# Fitting a nanobody to an oily patch on an SRPBCC protein

How does a binder cover an oily surface without burying polar groups that would rather stay in water? This site, on an SRPBCC domain-containing protein from Streptosporangiaceae, offered helical leucines and valine beside strands bearing methionine and tryptophan, with a loop arginine nearby. All structures and binding effects here were computed from models, not measured.

Target sequence: MRQLISTTDIAAPPEHVWGVLTDFSRYSEWNPMFTGAAGDLVPGGVLALRMPVTEGGRSMTSRTRVLEAEPGRRLSWRWRVVGSAVLQAVHEFDLRPAGGGTTLVQRETMVGALVPLLSPVIATYEKTFVRLSEALKARSEGEAGRGA

Starting nanobody: EVQLVESGGGLVQPGGSLRLSCAASGRSISELNMAWFRQAPGQEREFVAGILVDLNIPLYADSVRGRFTNSRDNSKNTLYLQMNSLRAEDTAVYYCAATEDGSPYAVLLPSRMDYWGQGTLVTVSS

Backbone model:
Amino acid sequence: MRQLISTTDIAAPPEHVWGVLTDFSRYSEWNPMFTGAAGDLVPGGVLALRMPVTEGGRSMTSRTRVLEAEPGRRLSWRWRVVGSAVLQAVHEFDLRPAGGGTTLVQRETMVGALVPLLSPVIATYEKTFVRLSEALKARSEGEAGRGA
Amino acid sequence: EVQLVESGGGLVQPGGSLRLSCAASGRSISELNMAWFRQAPGQEREFVAGILVDLNIPLYADSVRGRFTNSRDNSKNTLYLQMNSLRAEDTAVYYCAATEDGSPYAVLLPSRMDYWGQGTLVTVSS
Repeated sequence: MRQLISTTDIAAPPEHVWGVLTDFSRYSEWNPMFTGAAGDLVPGGVLALRMPVTEGGRSMTSRTRVLEAEPGRRLSWRWRVVGSAVLQAVHEFDLRPAGGGTTLVQRETMVGALVPLLSPVIATYEKTFVRLSEALKARSEGEAGRGA
Repeated sequence: EVQLVESGGGLVQPGGSLRLSCAASGRSISELNMAWFRQAPGQEREFVAGILVDLNIPLYADSVRGRFTNSRDNSKNTLYLQMNSLRAEDTAVYYCAATEDGSPYAVLLPSRMDYWGQGTLVTVSS
């Protein structure tokens, strides 16, 4: 099992952070990990995450299943394959009220016998994972500060 | 239609080298996550090496790390597998495969591949 965790304090209410996080059509403006998303934000729904592609045009998509979608609180999804081996990744955003702001906990949990083969990708992905938290913070605080 | 054609297999002595090529057509390899799998008689296809288009980071099974090198040439739309220090247990049919699945996890899994080559036989024997 491998786990990535990032904790970030955001000077914006959880409901506002949720709005930025779930505005999938604007991901390409701020999100360093996903250029967009589409699907049903309900438990069991399919969420198709669009990945960055630098050459040749067509975006690649990672199809996941929503585990939790509680407005202003939690968003999580699962990528999973069951066959000759099980490989699973769960991505979570936990928005915790902290005074007038939000403590964001972002987590990715990877389980399966093949996970060790991903170590070089995980090291690179960890940097993008942290940048996602920082970008969500910056976007949320910029919008909240400019709302007046 | 995406087509993948492997070449470069053959008979080689233990300790020898081979270079496999996978020529792609119908789509640019810059739009696909790609991998090499192999299948020995009586075994399931197993992951050998992969490369993610957005990271350009090669991945290797433990059994081949340090001996095999996976690489791409976008100008020739071709994926390569340089196999050095070959052992009898490397004997298998080697398959080039590609997927439109953007997940970095998918390249490890035959069930997630959308396109397969026909395979090229590598035999390591005295």

Residues are numbered sequentially along each chain, without an antibody numbering scheme. Each step mutated the nanobody's parent sequence, the best design up to that point.

## Step 1: Leu52Met/Leu59Arg

In CDR2, Leu52 rested on target Val121, and Leu59 on target Pro120 and Val121. The double mutant ranked far lower. Met52 found no steady partner, while Arg59 kept leucine's neighbors, perhaps paying to hold a charge against nonpolar residues.

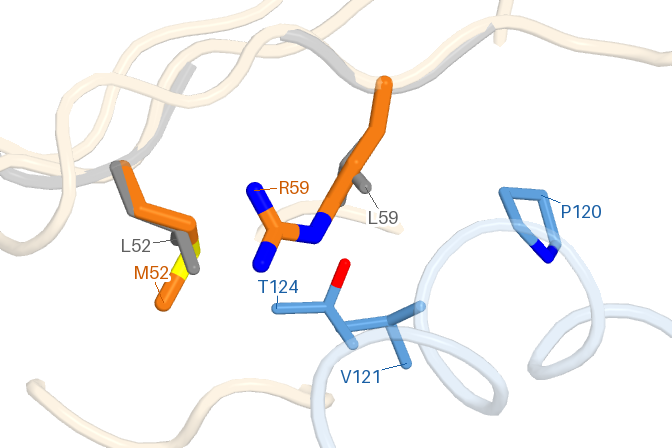
Leu52Met/Leu59Arg near target Pro120, Val121 and Thr124, with old side chains gray (overlaid on the new pose), new ones orange and target residues blue. The close-ups each come from a single predicted structure, whose polar contacts are dashed; the text follows the consensus of the predictions, so the two can differ.

## Step 2: Leu59Asn

Changing only Leu59, the neighbor of target Pro120 and Val121, was predicted to impair binding. Asn59 hydrogen-bonded to the backbone of target Leu117 and met Leu118 and Val121, but left Pro120. Like arginine, it may have been too polar for this spot.

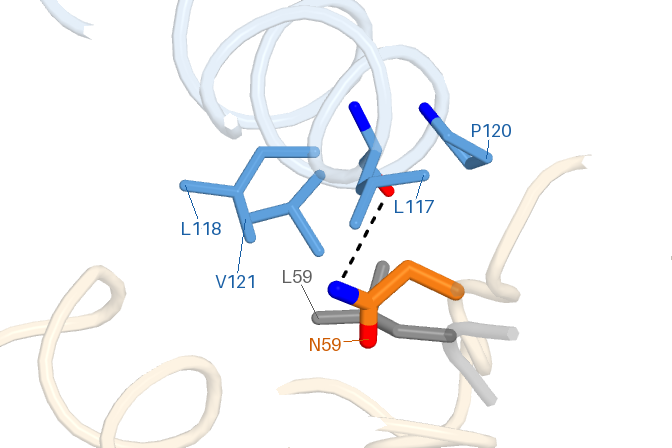
Leu59Asn with target Leu117, Leu118, Pro120 and Val121.

## Step 3: Leu32Ile

Leu32 in CDR1 only grazed target Met60. Swapping it for isoleucine left predicted binding essentially unchanged, and the parent stayed. The contact remained faint, so side-chain branching probably mattered little.

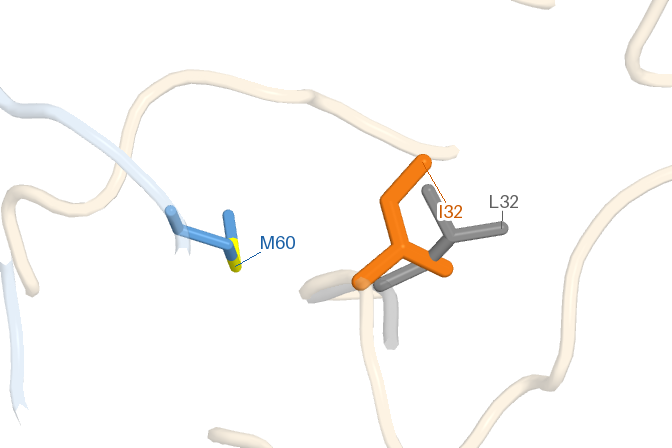
Leu32Ile beside target Met60.

## Step 4: Arg112Tyr

Arg112 in CDR3 lay against target Trp79 and Val81. Tyrosine ranked lower. It kept these partners, but nanobody Leu109 lost target Trp79 and Leu87, suggesting that the rigid ring disturbed nearby packing.

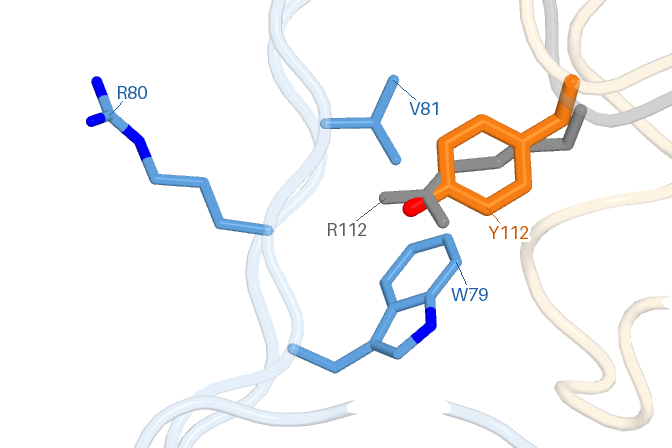
Arg112Tyr with target Trp79, Arg80 and Val81.

## Step 5: Leu32Gln/Leu52Gln

Leu32 brushed target Met60, while Leu52 sat against target Val121. Two glutamines were predicted to impair binding. Gln32 stayed marginal and Gln52 hardly reached Val121. Lost nonpolar contact is a plausible cause, though neither mutation was tested alone.

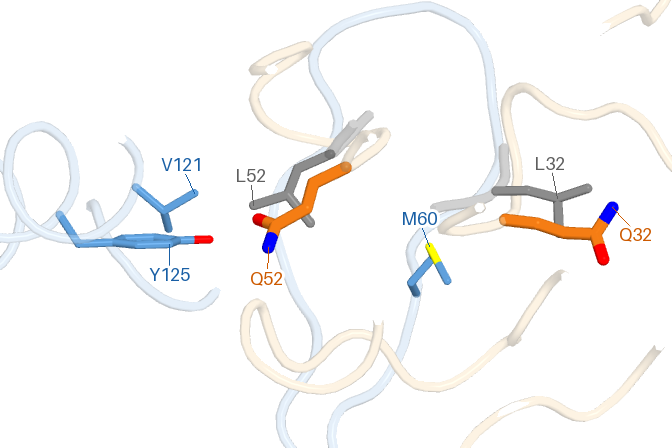
Leu32Gln/Leu52Gln near target Met60, Val121 and Tyr125.

## Step 6: Gly102Ala/Ser103Arg

In CDR3, Gly102 shared a backbone hydrogen bond with target Thr61, and Ser103 touched target Trp79. The pair ranked lower. Ala102 kept the bond and added target Met51 and Met60, while Arg103 formed a salt bridge with target Glu108. These gains do not explain the drop, although stripping water from charges can cost more than pairing them returns.

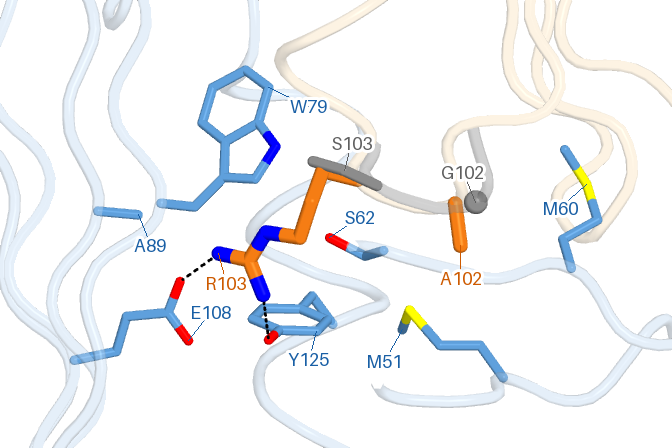
Gly102Ala/Ser103Arg among target Met51, Met60, Ser62, Trp79 and Glu108.

## Step 7: Glu100Asp/Leu108Thr

Within CDR3, Glu100 skimmed target Arg58, Met60 and Thr61, while Leu108 nestled against target Leu114, Leu117 and Leu118. Predicted binding weakened. Asp100 remained peripheral and Thr108 retained only Leu118, probably being too short and polar to cover the leucine cluster.

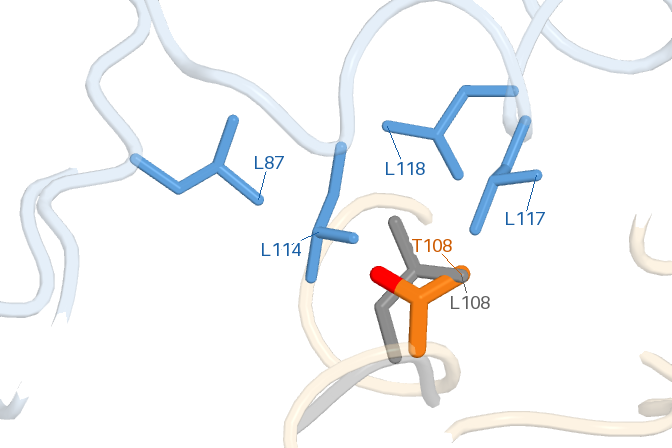
Leu108Thr with target Leu87, Leu114, Leu117 and Leu118.

## Step 8: Asn33Met/Ile57Thr

Asn33 in CDR1 contacted target Met60, and Ile57 in CDR2 spanned target Pro120 and Thr124. This variant ranked below the parent. Met33 added target Val53, but Thr57 let go of Thr124, and thinner coverage of the helix may have outweighed the gain.

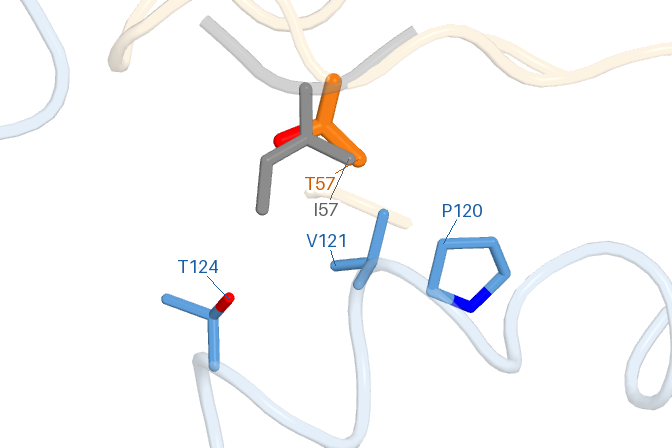
Ile57Thr against target Pro120, Val121 and Thr124.

## Step 9: Leu52Phe/Leu55Ser

In CDR2, Leu52 leaned on target Val121, while Leu55 lightly touched target Val121 and Thr124. Together the mutations were predicted to impair binding. Phe52 reached nothing new and Ser55 had no steady contact, so the ring apparently offered nothing to offset the lost leucine.

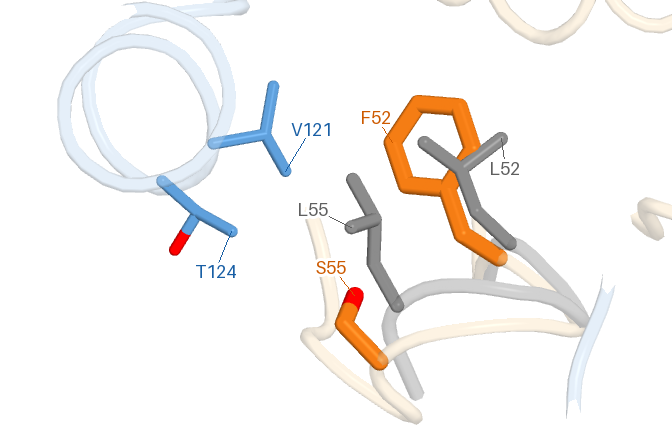
Leu52Phe/Leu55Ser near target Val121 and Thr124.

## Step 10: Pro58Thr/Arg112Ala

Pro58 in CDR2 had no lasting target contact, whereas Arg112 lay on target Trp79 and Val81. This pair ranked higher and became the parent sequence.

Thr58 also stayed clear of the target, and Ala112 only brushed Val81. Elsewhere, nanobody Ser30 gained a backbone hydrogen bond to target Thr54, and nanobody Leu52 left Val121. Removing bulk at 112 may have eased the fit, consistent with tyrosine's poorer showing, but Thr58 could equally have helped by relaxing CDR2.

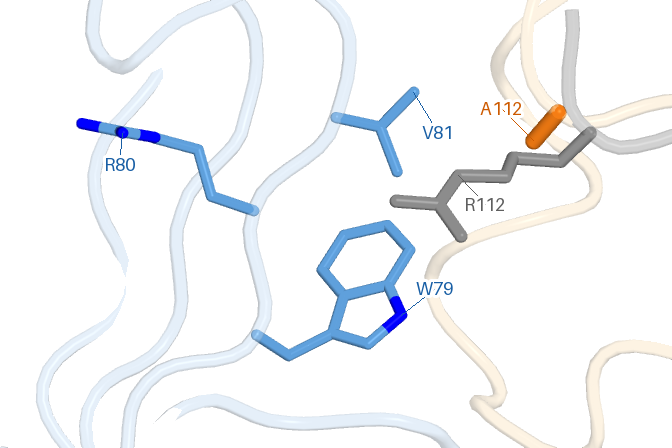
Arg112Ala with target Trp79, Arg80 and Val81.

## Step 11: Val53His

The nanobody's Val53, in CDR2, now rested on target Thr54. Histidine was predicted to impair binding. It met target Met60 instead, and hydrogen bonds from nanobody Ser30 and Asn74 to target Thr54 and Glu55 disappeared. The larger ring may have unsettled this loop contact.

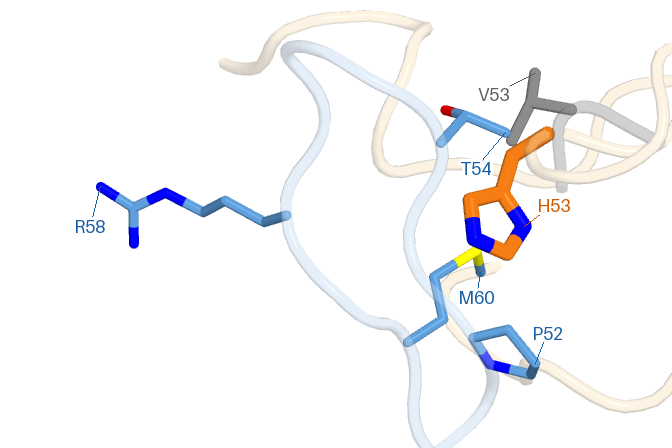
Val53His near target Pro52, Thr54, Arg58 and Met60.

## Step 12: Tyr105Leu

Tyr105 in CDR3 reached target Trp79, Leu87, Ala89, Met110 and Leu118, and hydrogen-bonded to target Glu108. With leucine, the design ranked far lower. Ala89, Met110 and the hydrogen bond all dropped away. Oiliness alone was apparently not enough without tyrosine's reach, flat ring or hydroxyl.

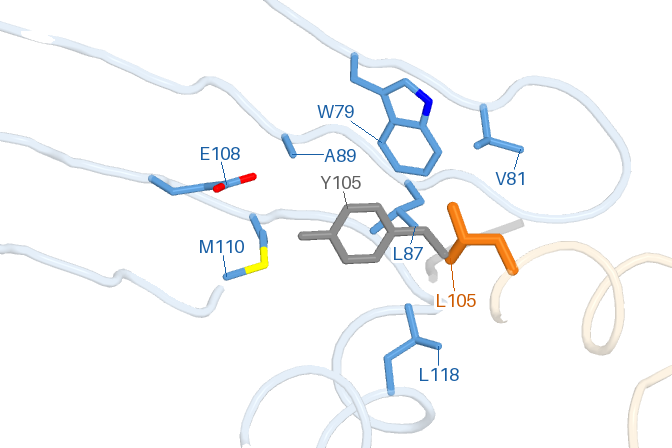
Tyr105Leu among target Trp79, Leu87, Ala89, Glu108, Met110 and Leu118.

## Step 13: Gly102Pro

Gly102 still held its backbone hydrogen bond to target Thr61. Proline was predicted to improve binding and was carried forward.

The pose shifted, with Pro102 giving up that bond to lie against target Arg58 and Met60. Nanobody Asp54 formed a salt bridge with Arg58, and both it and Leu55 met target Val53, while some CDR1 contacts vanished. The benefit probably came from this new seating as a whole.

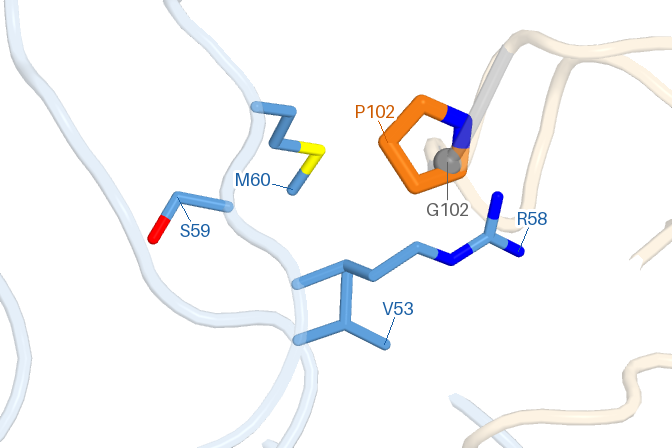
Gly102Pro near target Val53, Arg58, Ser59 and Met60, with the old binder overlaid on the new pose.

## Step 14: Leu55Tyr/Leu109Trp

Leu55 now covered target Val53, Thr54 and Val121, and Leu109 in CDR3 touched target Leu114. The aromatic pair ranked far lower. Tyr55 traded Thr54 for Thr124 and Trp109 added target Val86, but nanobody Ile57 lost Val121 and Glu100 lost its backbone hydrogen bond to target Arg58. One or both rings may have been too bulky.

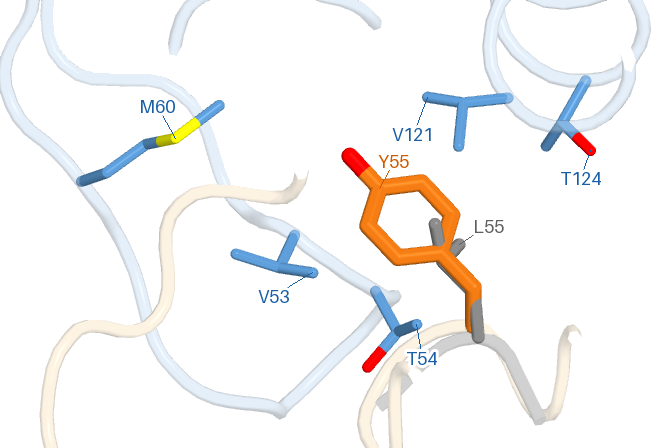
Leu55Tyr with target Val53, Thr54, Val121 and Thr124.

## Step 15: Ile57Thr/Leu109Ile

Ile57 bridged target Pro120 and Val121, while Leu109 rested on target Leu114. These mutations were predicted to impair binding severely. The pose moved: Thr57 kept only Val121, Ile109 switched to target Val81 and Leu87, and nanobody Glu31 replaced Asp54 in the salt bridge to target Arg58. Seemingly even modest changes in shape could unseat the binder, though neither can be blamed alone.

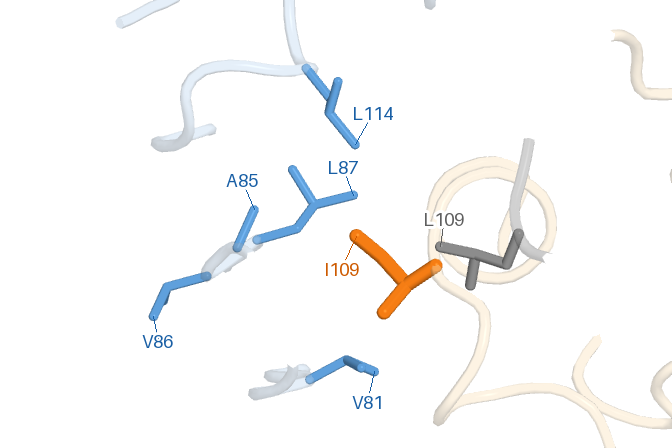
Leu109Ile near target Val81, Val86, Leu87 and Leu114.

## Step 16: Ser103Ile/Pro104Val

In CDR3, Ser103 grazed target Met60, and Pro104 touched both Met60 and target Val121. The variant ranked lower. Ile103 settled onto Met60, but Val104 left it, and nanobody Leu109 lost target Leu114. Removing proline's backbone constraint may have loosened the loop.

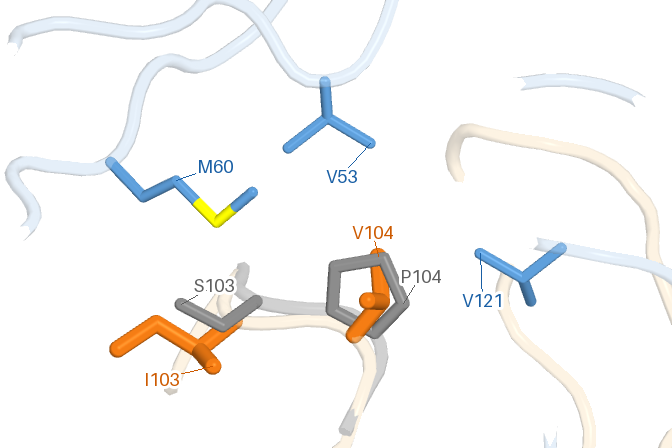
Ser103Ile/Pro104Val with target Val53, Met60 and Val121.

## Step 17: Pro102Leu

Pro102 sat against target Arg58 and Met60. Leucine ranked about level, so the parent kept proline. Leu102 held Arg58 and exchanged Met60 for target Val53, suggesting that nonpolar contact here mattered more than proline's rigidity.

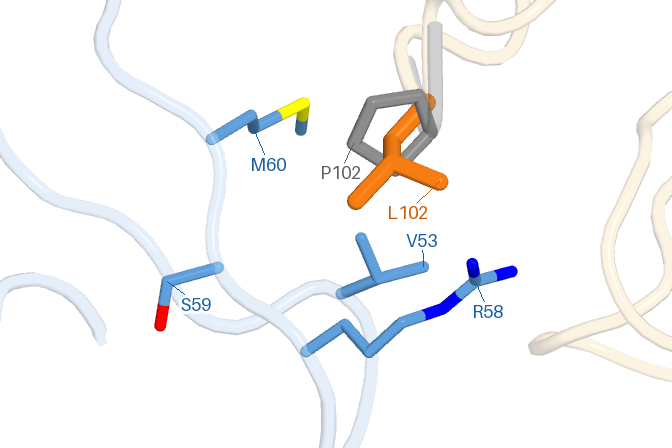
Pro102Leu near target Val53, Arg58, Ser59 and Met60.

## The resulting design

The best design came from step 13 and carried Pro58Thr/Gly102Pro/Arg112Ala. It ranked far above the start, with a confidently predicted interface.

Final nanobody: EVQLVESGGGLVQPGGSLRLSCAASGRSISELNMAWFRQAPGQEREFVAGILVDLNITLYADSVRGRFTNSRDNSKNTLYLQMNSLRAEDTAVYYCAATEDPSPYAVLLPSAMDYWGQGTLVTVSS

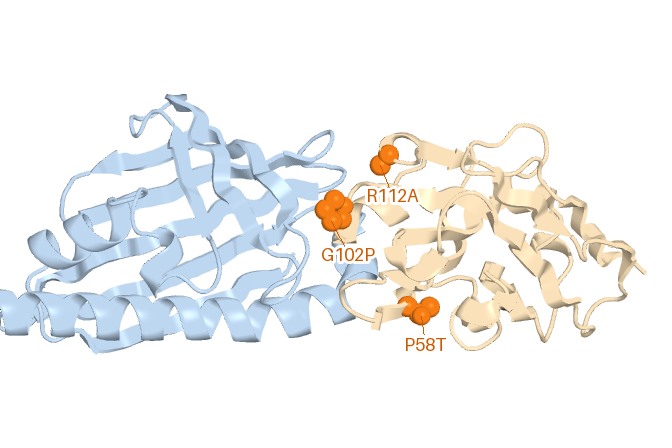
The final complex, with the target pale blue, the nanobody pale orange and side chains that differ from the start as orange spheres.

## What this target wants

The predictions favor a well-fitted nonpolar surface built from CDR2 and CDR3. Tyr105 had the clearest individual support, and in the final pose it lay against target Trp79, Val81 and Leu87. Nanobody Leu55, Ile57, Leu59 and Pro104 covered the region around target Pro120 and Val121, while Leu108 and Leu109 met the leucine cluster around target Leu114. Medium-sized nonpolar side chains look preferable at these positions, though only Leu59 was tested alone.

Beside target Arg58, the models favor proline or leucine at nanobody position 102, with Asp54 supplying a salt bridge and Glu100 a backbone hydrogen bond. They also favor compact valine over histidine at nanobody position 53, and alanine at 112 when paired with Thr58.

The predictions argue against polar replacements facing the helix, shrinking Tyr105, and adding bulky rings where smaller residues already fit. A new hydrogen bond or salt bridge was no guarantee of a higher rank.